User: Which surface of the target does this antibody Fv cover? The target is the molybdopterin synthase sulfur carrier subunit from Alteromonas.

Target sequence: MMKVKLFAQIREVTGTESLEMAVPDDATIEGVRQALMAKGPQWQQALSANVLCACNQTLCDGTMVVSEQDEVAFFPPVTGG

Starting Fv: VH: EVQLVESGGGLIQPGGSLRLSCAASGFTFSSYDMSWVRQAPGKGLEWVSVIASDGNTDYADSVKGRFTISRDNSKNTLYLQMSSLRAEDTAVYYCARVDGVRFDYWGQGTMVTVSS VL: DIQMTQSPFTLSASVGDRVTITCRASQSIFIFLNWYQQKPGKAPKLLIYAATTLQSGVPSRFSGSESGTDFTLTISSLQPEDFATYYCQQLDSIPWTFGQGTKVEIK

Predicted starting complex, target first:
Amino acid sequence: MMKVKLFAQIREVTGTESLEMAVPDDATIEGVRQALMAKGPQWQQALSANVLCACNQTLCDGTMVVSEQDEVAFFPPVTGG
Amino acid sequence: EVQLVESGGGLIQPGGSLRLSCAASGFTFSSYDMSWVRQAPGKGLEWVSVIASDGNTDYADSVKGRFTISRDNSKNTLYLQMSSLRAEDTAVYYCARVDGVRFDYWGQGTMVTVSS
Amino acid sequence: DIQMTQSPFTLSASVGDRVTITCRASQSIFIFLNWYQQKPGKAPKLLIYAATTLQSGVPSRFSGSESGTDFTLTISSLQPEDFATYYCQQLDSIPWTFGQGTKVEIK
Repeated sequence: MMKVKLFAQIREVTGTESLEMAVPDDATIEGVRQALMAKGPQWQQALSANVLCACNQTLCDGTMVVSEQDEVAFFPPVTGG
Repeated sequence: EVQLVESGGGLIQPGGSLRLSCAASGFTFSSYDMSWVRQAPGKGLEWVSVIASDGNTDYADSVKGRFTISRDNSKNTLYLQMSSLRAEDTAVYYCARVDGVRFDYWGQGTMVTVSS
Repeated sequence: DIQMTQSPFTLSASVGDRVTITCRASQSIFIFLNWYQQKPGKAPKLLIYAATTLQSGVPSRFSGSESGTDFTLTISSLQPEDFATYYCQQLDSIPWTFGQGTKVEIK
């Protein structure tokens, strides 16, 4: 199982700070994002746009390959409002 | 060639008002958050205020109620309206661009001196 | 407010030395930590963002690392142009506080 952490507005809109999930068939950050968005309308709202990601505490993009035991984070860009 | 140029600094008495400007060029100004950071002489950096691309603002507690950050996207200009100035507001004021996770470009700064 | 405790306050070093500067956050800030270099009379210059990501155009002798709430800036082999003051900044929550700075001086 891989671990996913959600920050700021993404955490608040989904009501979820962290979860464990299986590595999706598309084993990339983008695949993880799509799998999470499929959980429901609030997940789609929180993750559909304006989202940054990290893998194992390192900033990355959606093409990053993921595996079992990875920690993936999704968070919004830093903003003043 | 991102450029940020601050102006409007000077000598002002306590209780006075001053408006700082930051002229931006080399990027789509309206798409970025912008921030003011100050540095008292011989001291460290202190975050002052931010204005988001959508116009939302935030302030450090030390300036809240006295300073107003604003932007004019048609002029590519960031502003800081300072009022009720105190000696402790004496500093170099920098404007900086906020790019999602970083303050990637900074101006050269403008000096504000608040003294009797 | 999140306090950023930076150490040492002043560091004396020679060209070629490996230099390590630390910054401790008073609470978890995830990867939302930046490092800046500032030379006298100049604006700060971004070196590292997101704790470990090198800013474009910054020499590879600069690196960042993290462990919990401890963050480290390392200069692998100090160059003459690296004598400056270094600041960390957290961007986890408003106010976006800076460390107090570390001045790197010629030994």

Reply: It covers a largely hydrophobic patch of strands and loops, plus the C-terminal tail. All structures and binding effects here are computed, and none is measured. H: and L: mark heavy- and light-chain residues, numbered sequentially along each chain; unprefixed residues are the target's.

User: True or false: tyrosine in place of L:Phe30 hardly alters binding.

Reply: False; predicted binding improves, making this variant the baseline. The CDR-L1 ring keeps Phe7, Gln57 and Ala73 but leaves Ala54 and Phe75. H:Val101 gains contact with Phe75 and Val78, while L:Glu66 loses its hydrogen bond to Gln57. A hydroxyl may suit this partly polar edge of the patch.

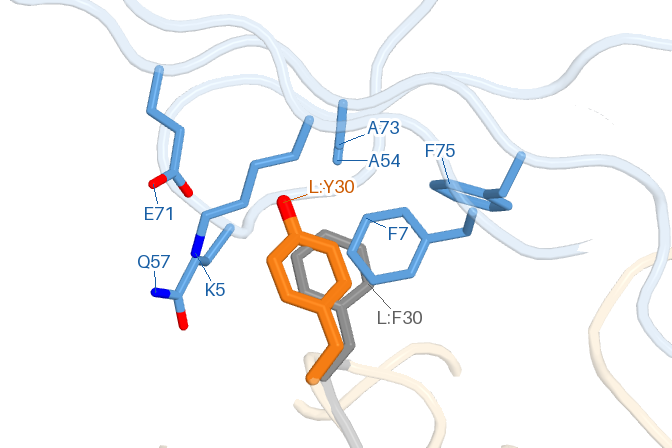
Tyrosine in place of L:Phe30 near Phe7, Gln57, Glu71 and Ala73, with the old side chain gray, the new orange and target residues blue. Only one of the repeated predictions is pictured each time, with dashes for its possible hydrogen bonds; the text goes by what most predictions agree on, which may be fewer bonds.

User: I'm considering serine in place of H:Asp33. Worth it?

Reply: Probably; a gain is predicted, and the change carries forward. In CDR-H1, aspartate hydrogen-bonds to Thr79, whereas serine only grazes Val78 and Thr79. However, H:Thr57 gains a backbone hydrogen bond with Gly81, and L:Tyr30 bonds to Glu71. Burying a charge here may cost more than aspartate's bond repays.

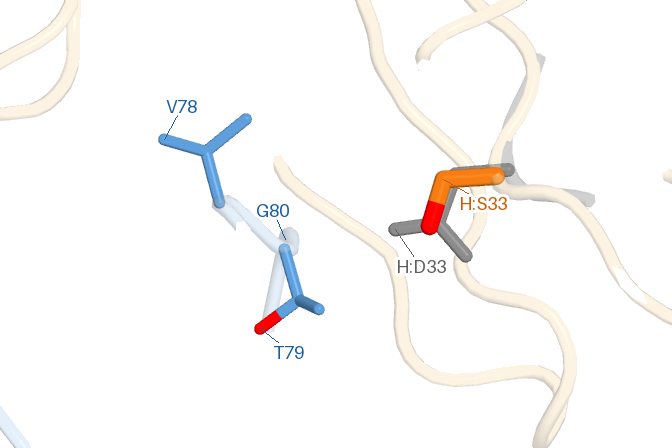
Serine in place of H:Asp33, beside Val78, Thr79 and Gly80.

User: Should leucine in place of L:Phe32 go into affinity maturation?

Reply: No; modelled binding falls sharply. This CDR-L1 phenylalanine touches both Phe7 and Phe75, but leucine reaches only Phe75. L:Ile31 also loses Phe75, and the H:Thr57 and L:Tyr30 hydrogen bonds disappear. Leucine probably cannot replace a flat ring against two aromatic partners.

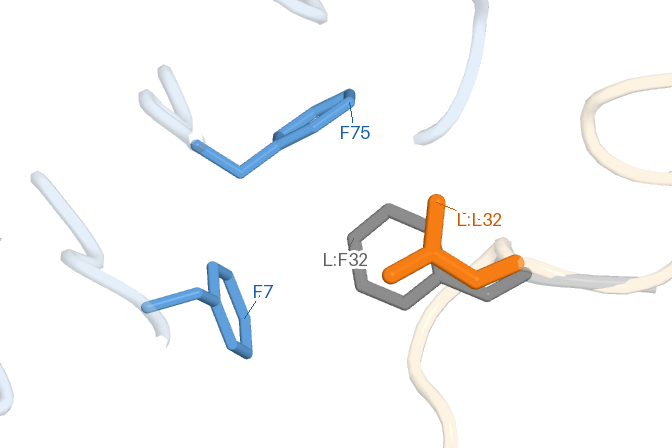
Leucine in place of L:Phe32, with Phe7 and Phe75.

User: True or false: alanine in place of H:Asn56 makes little difference.

Reply: True, as predicted, so the baseline stays. Both residues merely brush Gly80 and Gly81 from CDR-H2, suggesting that the amide contributes little. A new contact between L:Glu66 and Gln57 brings no evident benefit.

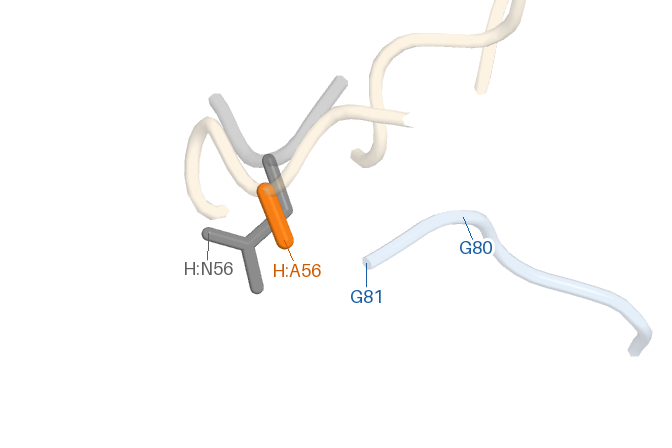
Alanine in place of H:Asn56, near Gly80 and Gly81.

User: Is it worth combining proline in place of H:Ser33 with serine in place of H:Asn56?

Reply: Not for binding; no change is expected, and neither is kept. Proline rests more firmly against Thr79, but the new serine drifts clear of the tail and the H:Thr57 bond goes. These effects may cancel.

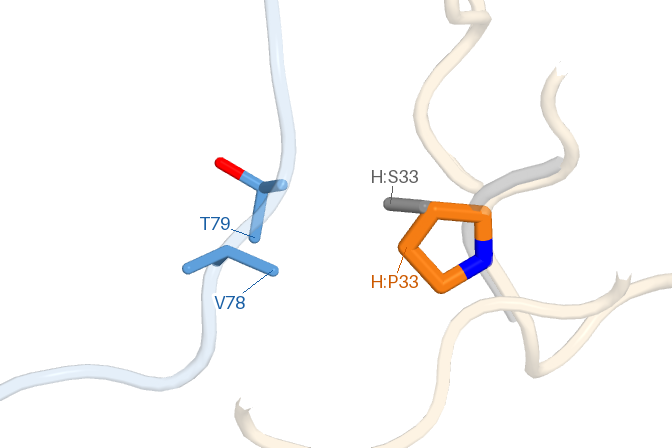
Proline in place of H:Ser33, with Val78 and Thr79.

User: Does phenylalanine in place of L:Leu91 belong in the maturation round?

Reply: No; it is predicted to weaken binding. Either side chain meets Val78 from CDR-L3. With the ring, H:Val98 also reaches Val78, but L:Trp96 loses Thr79. The extra bulk may disturb how the tail sits.

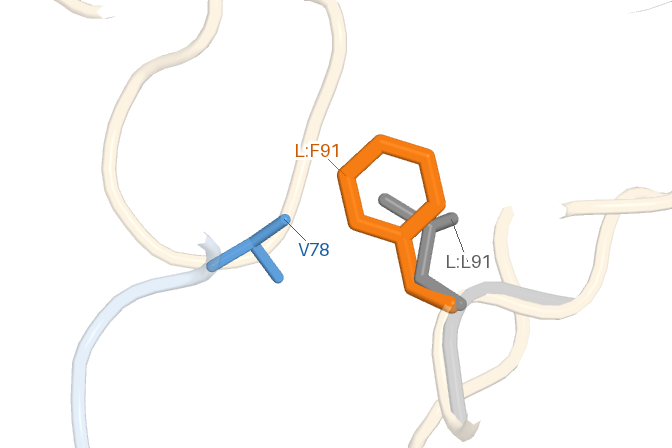
Phenylalanine in place of L:Leu91, beside Val78.

User: True or false: arginine in place of H:Ser33 leaves binding much the same.

Reply: False; computed binding deteriorates greatly. Where serine skims Val78 and Thr79, arginine skims Pro77, Val78 and Gly80, and the H:Thr57 bond is lost. Taken with aspartate and proline, this suggests that the position prefers something small and uncharged.

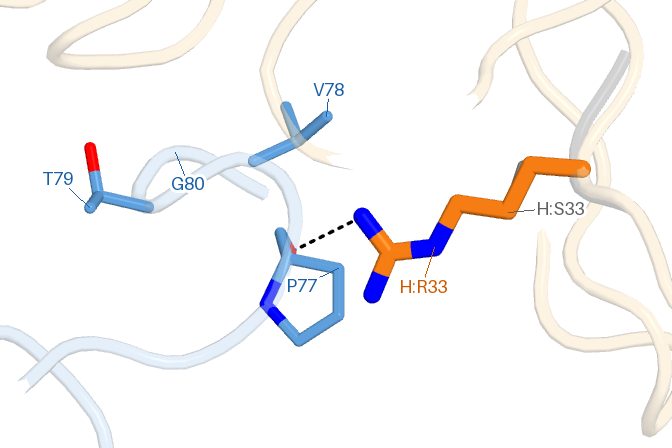
Arginine in place of H:Ser33, alongside Pro77, Val78, Thr79 and Gly80.

User: What about histidine in place of H:Asn56 plus asparagine in place of H:Asp58? Worthwhile?

Reply: Not for binding, which is predicted to hold level, so the baseline stands. Both original CDR-H2 residues lie loosely by the tail. Histidine now leans on Gly81, asparagine bonds to the Gly80 backbone, and L:Ile94 and L:Trp96 reach Gly80. Losing the H:Thr57 bond may offset these additions.

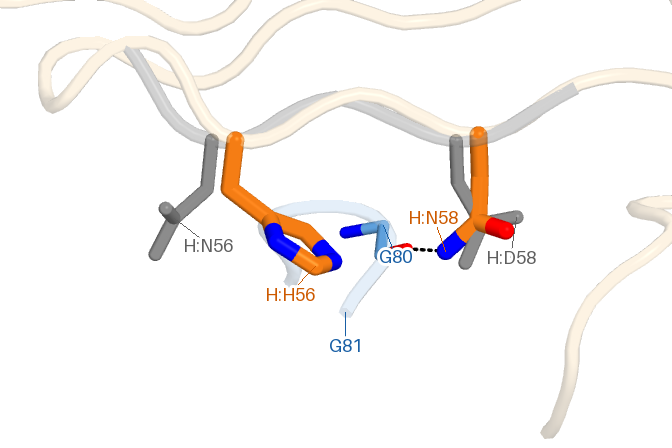
Histidine in place of H:Asn56 and asparagine in place of H:Asp58, near Gly80 and Gly81.

User: Should maturation include tyrosine in place of L:Phe32?

Reply: No; a large loss of binding is predicted. The ring keeps Phe75 but trades Phe7 for Val78, and the antibody shifts on the target. H:Val101 loses Phe75, and the H:Thr57 and L:Tyr30 bonds break. This hydrophobic spot apparently cannot accommodate a hydroxyl.

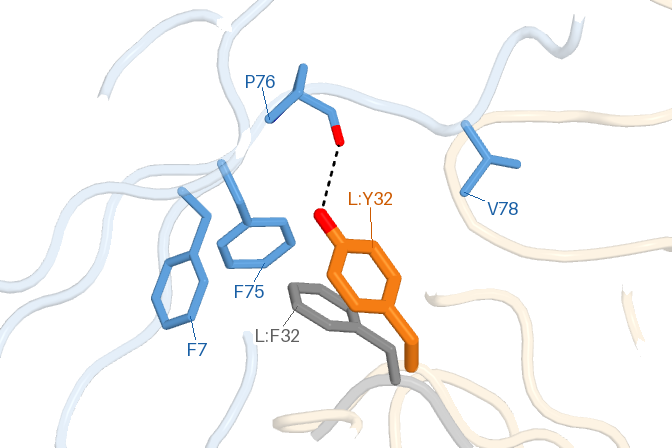
Tyrosine in place of L:Phe32, with Phe7, Phe75 and Val78.

User: True or false: tryptophan in place of L:Phe32 has little effect.

Reply: False; predicted binding is far poorer. The model finds no reliable placement for this variant, so its contacts cannot be read. The indole may be too large for the space phenylalanine fills against Phe7 and Phe75.

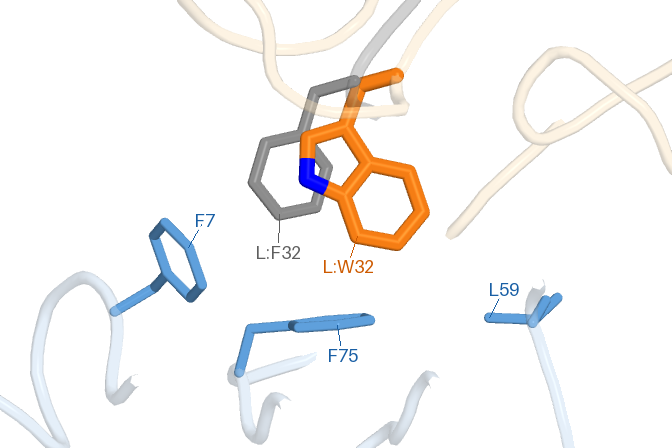
Tryptophan in place of L:Phe32, with Phe7, Leu59 and Phe75.

User: Would tyrosine in place of H:Asp58, with phenylalanine in place of L:Tyr30, pay off?

Reply: Probably not; binding is expected to drop steeply. The new tyrosine lacks even aspartate's light contact with the tail. Phenylalanine regains Phe75 but cannot hydrogen-bond to Glu71. L:Phe32 loses Phe7 and the H:Thr57 bond goes, though H:Ser33 bonds to Thr79. The reversal probably hurts, given the earlier comparison at that position, but both changes may contribute.

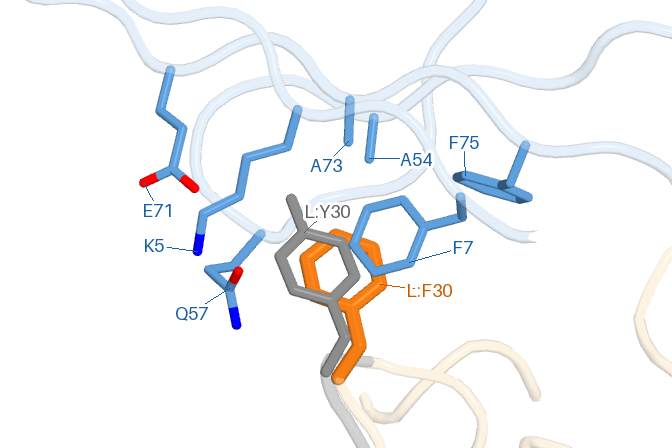
Phenylalanine in place of L:Tyr30, near Phe7, Gln57, Glu71, Ala73 and Phe75.

User: Should glycine in place of H:Ala52 and leucine in place of H:Asn56 enter the round together?

Reply: Yes; they boost modelled binding and become the baseline. Glycine, like alanine, only grazes Thr79 and Gly80, while leucine settles against Gly81. H:Ser33 bonds to Thr79, H:Val50 meets Thr79, and H:Asp58 bonds to the Gly81 backbone as H:Thr57 lets go. CDR-H2 may fit the tail more closely, though neither change can be credited alone.

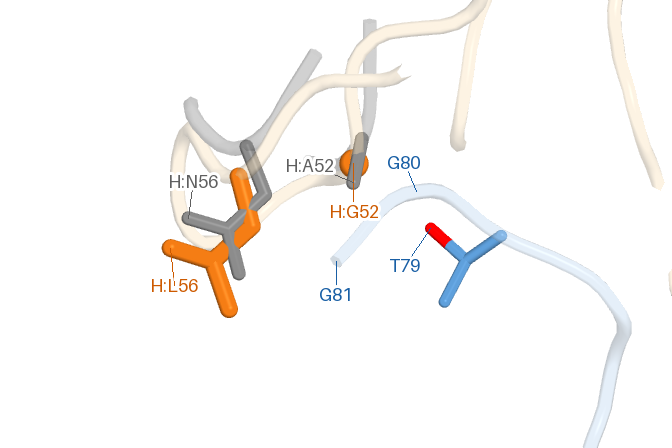
Glycine in place of H:Ala52 and leucine in place of H:Asn56, by Thr79, Gly80 and Gly81.

User: True or false: arginine in place of H:Leu56 plus tyrosine in place of H:Asp58 scarcely affects binding.

Reply: False; predicted binding suffers badly. Arginine gives up leucine's contact with Gly81, and tyrosine exchanges aspartate's hydrogen bond for a glancing touch on Thr79. Both holds on the tail's tip vanish, which plausibly explains the loss.

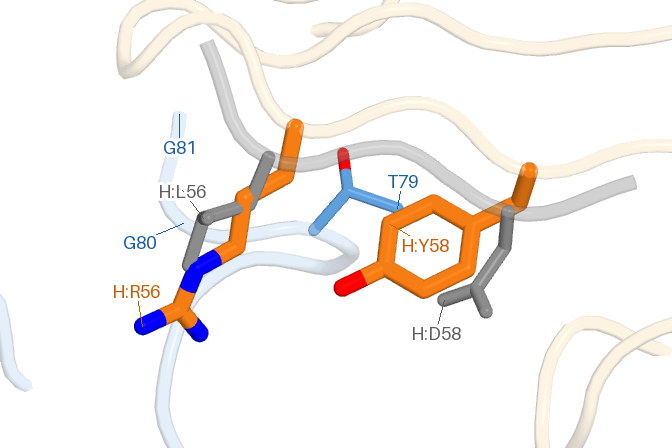
Arginine in place of H:Leu56 and tyrosine in place of H:Asp58, near Thr79, Gly80 and Gly81.

User: Is histidine in place of H:Gly52, with glycine in place of H:Thr57, worth having?

Reply: Probably not; a steep fall in binding is predicted. Histidine presses against Thr79 and Gly80 and bonds to the Gly80 backbone, while the new glycine loses threonine's faint tail contact. H:Ser33 and H:Val50 lose Thr79, and H:Leu56 loses Gly81. The ring may displace the tail, or the glycine may loosen the loop.

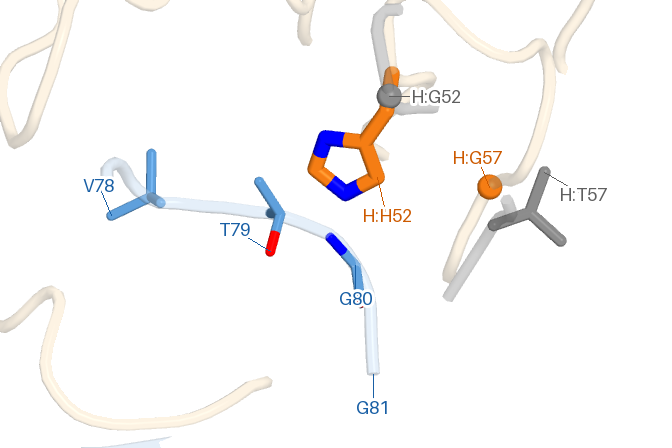
Histidine in place of H:Gly52 and glycine in place of H:Thr57, with Thr79, Gly80 and Gly81.

User: Should tyrosine in place of H:Leu56 and tryptophan in place of L:Phe32 go into maturation?

Reply: No; computed binding is much worse. The baseline residues touch Gly81, Phe7 and Phe75, but this variant has no dependable placement to compare. Tryptophan alone behaves similarly, so the tyrosine's effect is unknown.

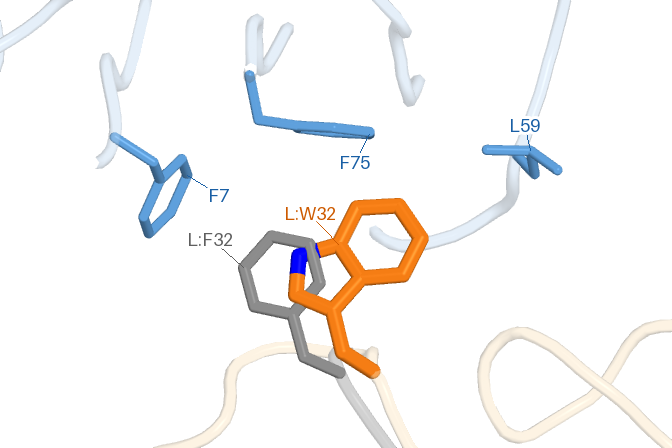
Tryptophan in place of L:Phe32, shown with Phe7, Leu59 and Phe75.

User: Which design is best overall?

Reply: The one with tyrosine in place of L:Phe30, serine in place of H:Asp33, glycine in place of H:Ala52 and leucine in place of H:Asn56. Its modelled interface is confident, and its predicted binding far exceeds the starting design's.

Final Fv: VH: EVQLVESGGGLIQPGGSLRLSCAASGFTFSSYSMSWVRQAPGKGLEWVSVIGSDGLTDYADSVKGRFTISRDNSKNTLYLQMSSLRAEDTAVYYCARVDGVRFDYWGQGTMVTVSS VL: DIQMTQSPFTLSASVGDRVTITCRASQSIYIFLNWYQQKPGKAPKLLIYAATTLQSGVPSRFSGSESGTDFTLTISSLQPEDFATYYCQQLDSIPWTFGQGTKVEIK

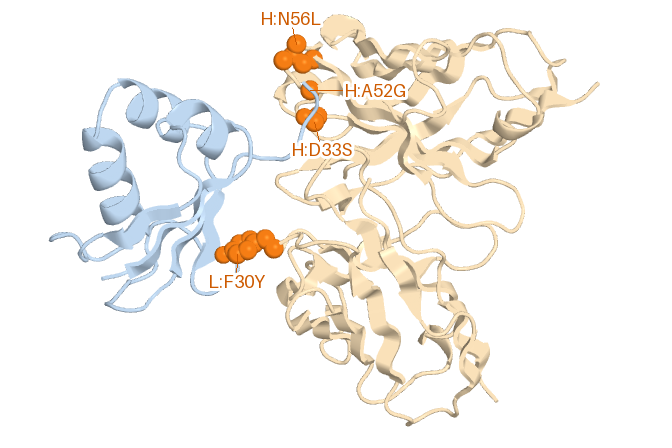
The whole final complex, with the target pale blue, the binder pale orange and the changed side chains as orange spheres.

User: What does this target want from a binder?

Reply: On the hydrophobic patch, the predictions favor L:Phe32 against Phe7 and Phe75, with L:Tyr30 offering a ring to Phe7 and a hydroxyl to Glu71. Along the tail, they favor L:Leu91 against Val78, a small, uncharged residue such as H:Ser33 beside Thr79, and the pairing of H:Gly52 with H:Leu56, while H:Asp58 bonds to Gly81. L:Trp96 and the H:Gly100 backbone also hold Val78, though neither is varied.

They disfavor leucine, tyrosine or tryptophan in place of L:Phe32, phenylalanine in place of L:Leu91, and charged replacements for H:Ser33. Histidine in place of H:Gly52 and tyrosine in place of H:Asp58 are suspect too, though seen only alongside other changes.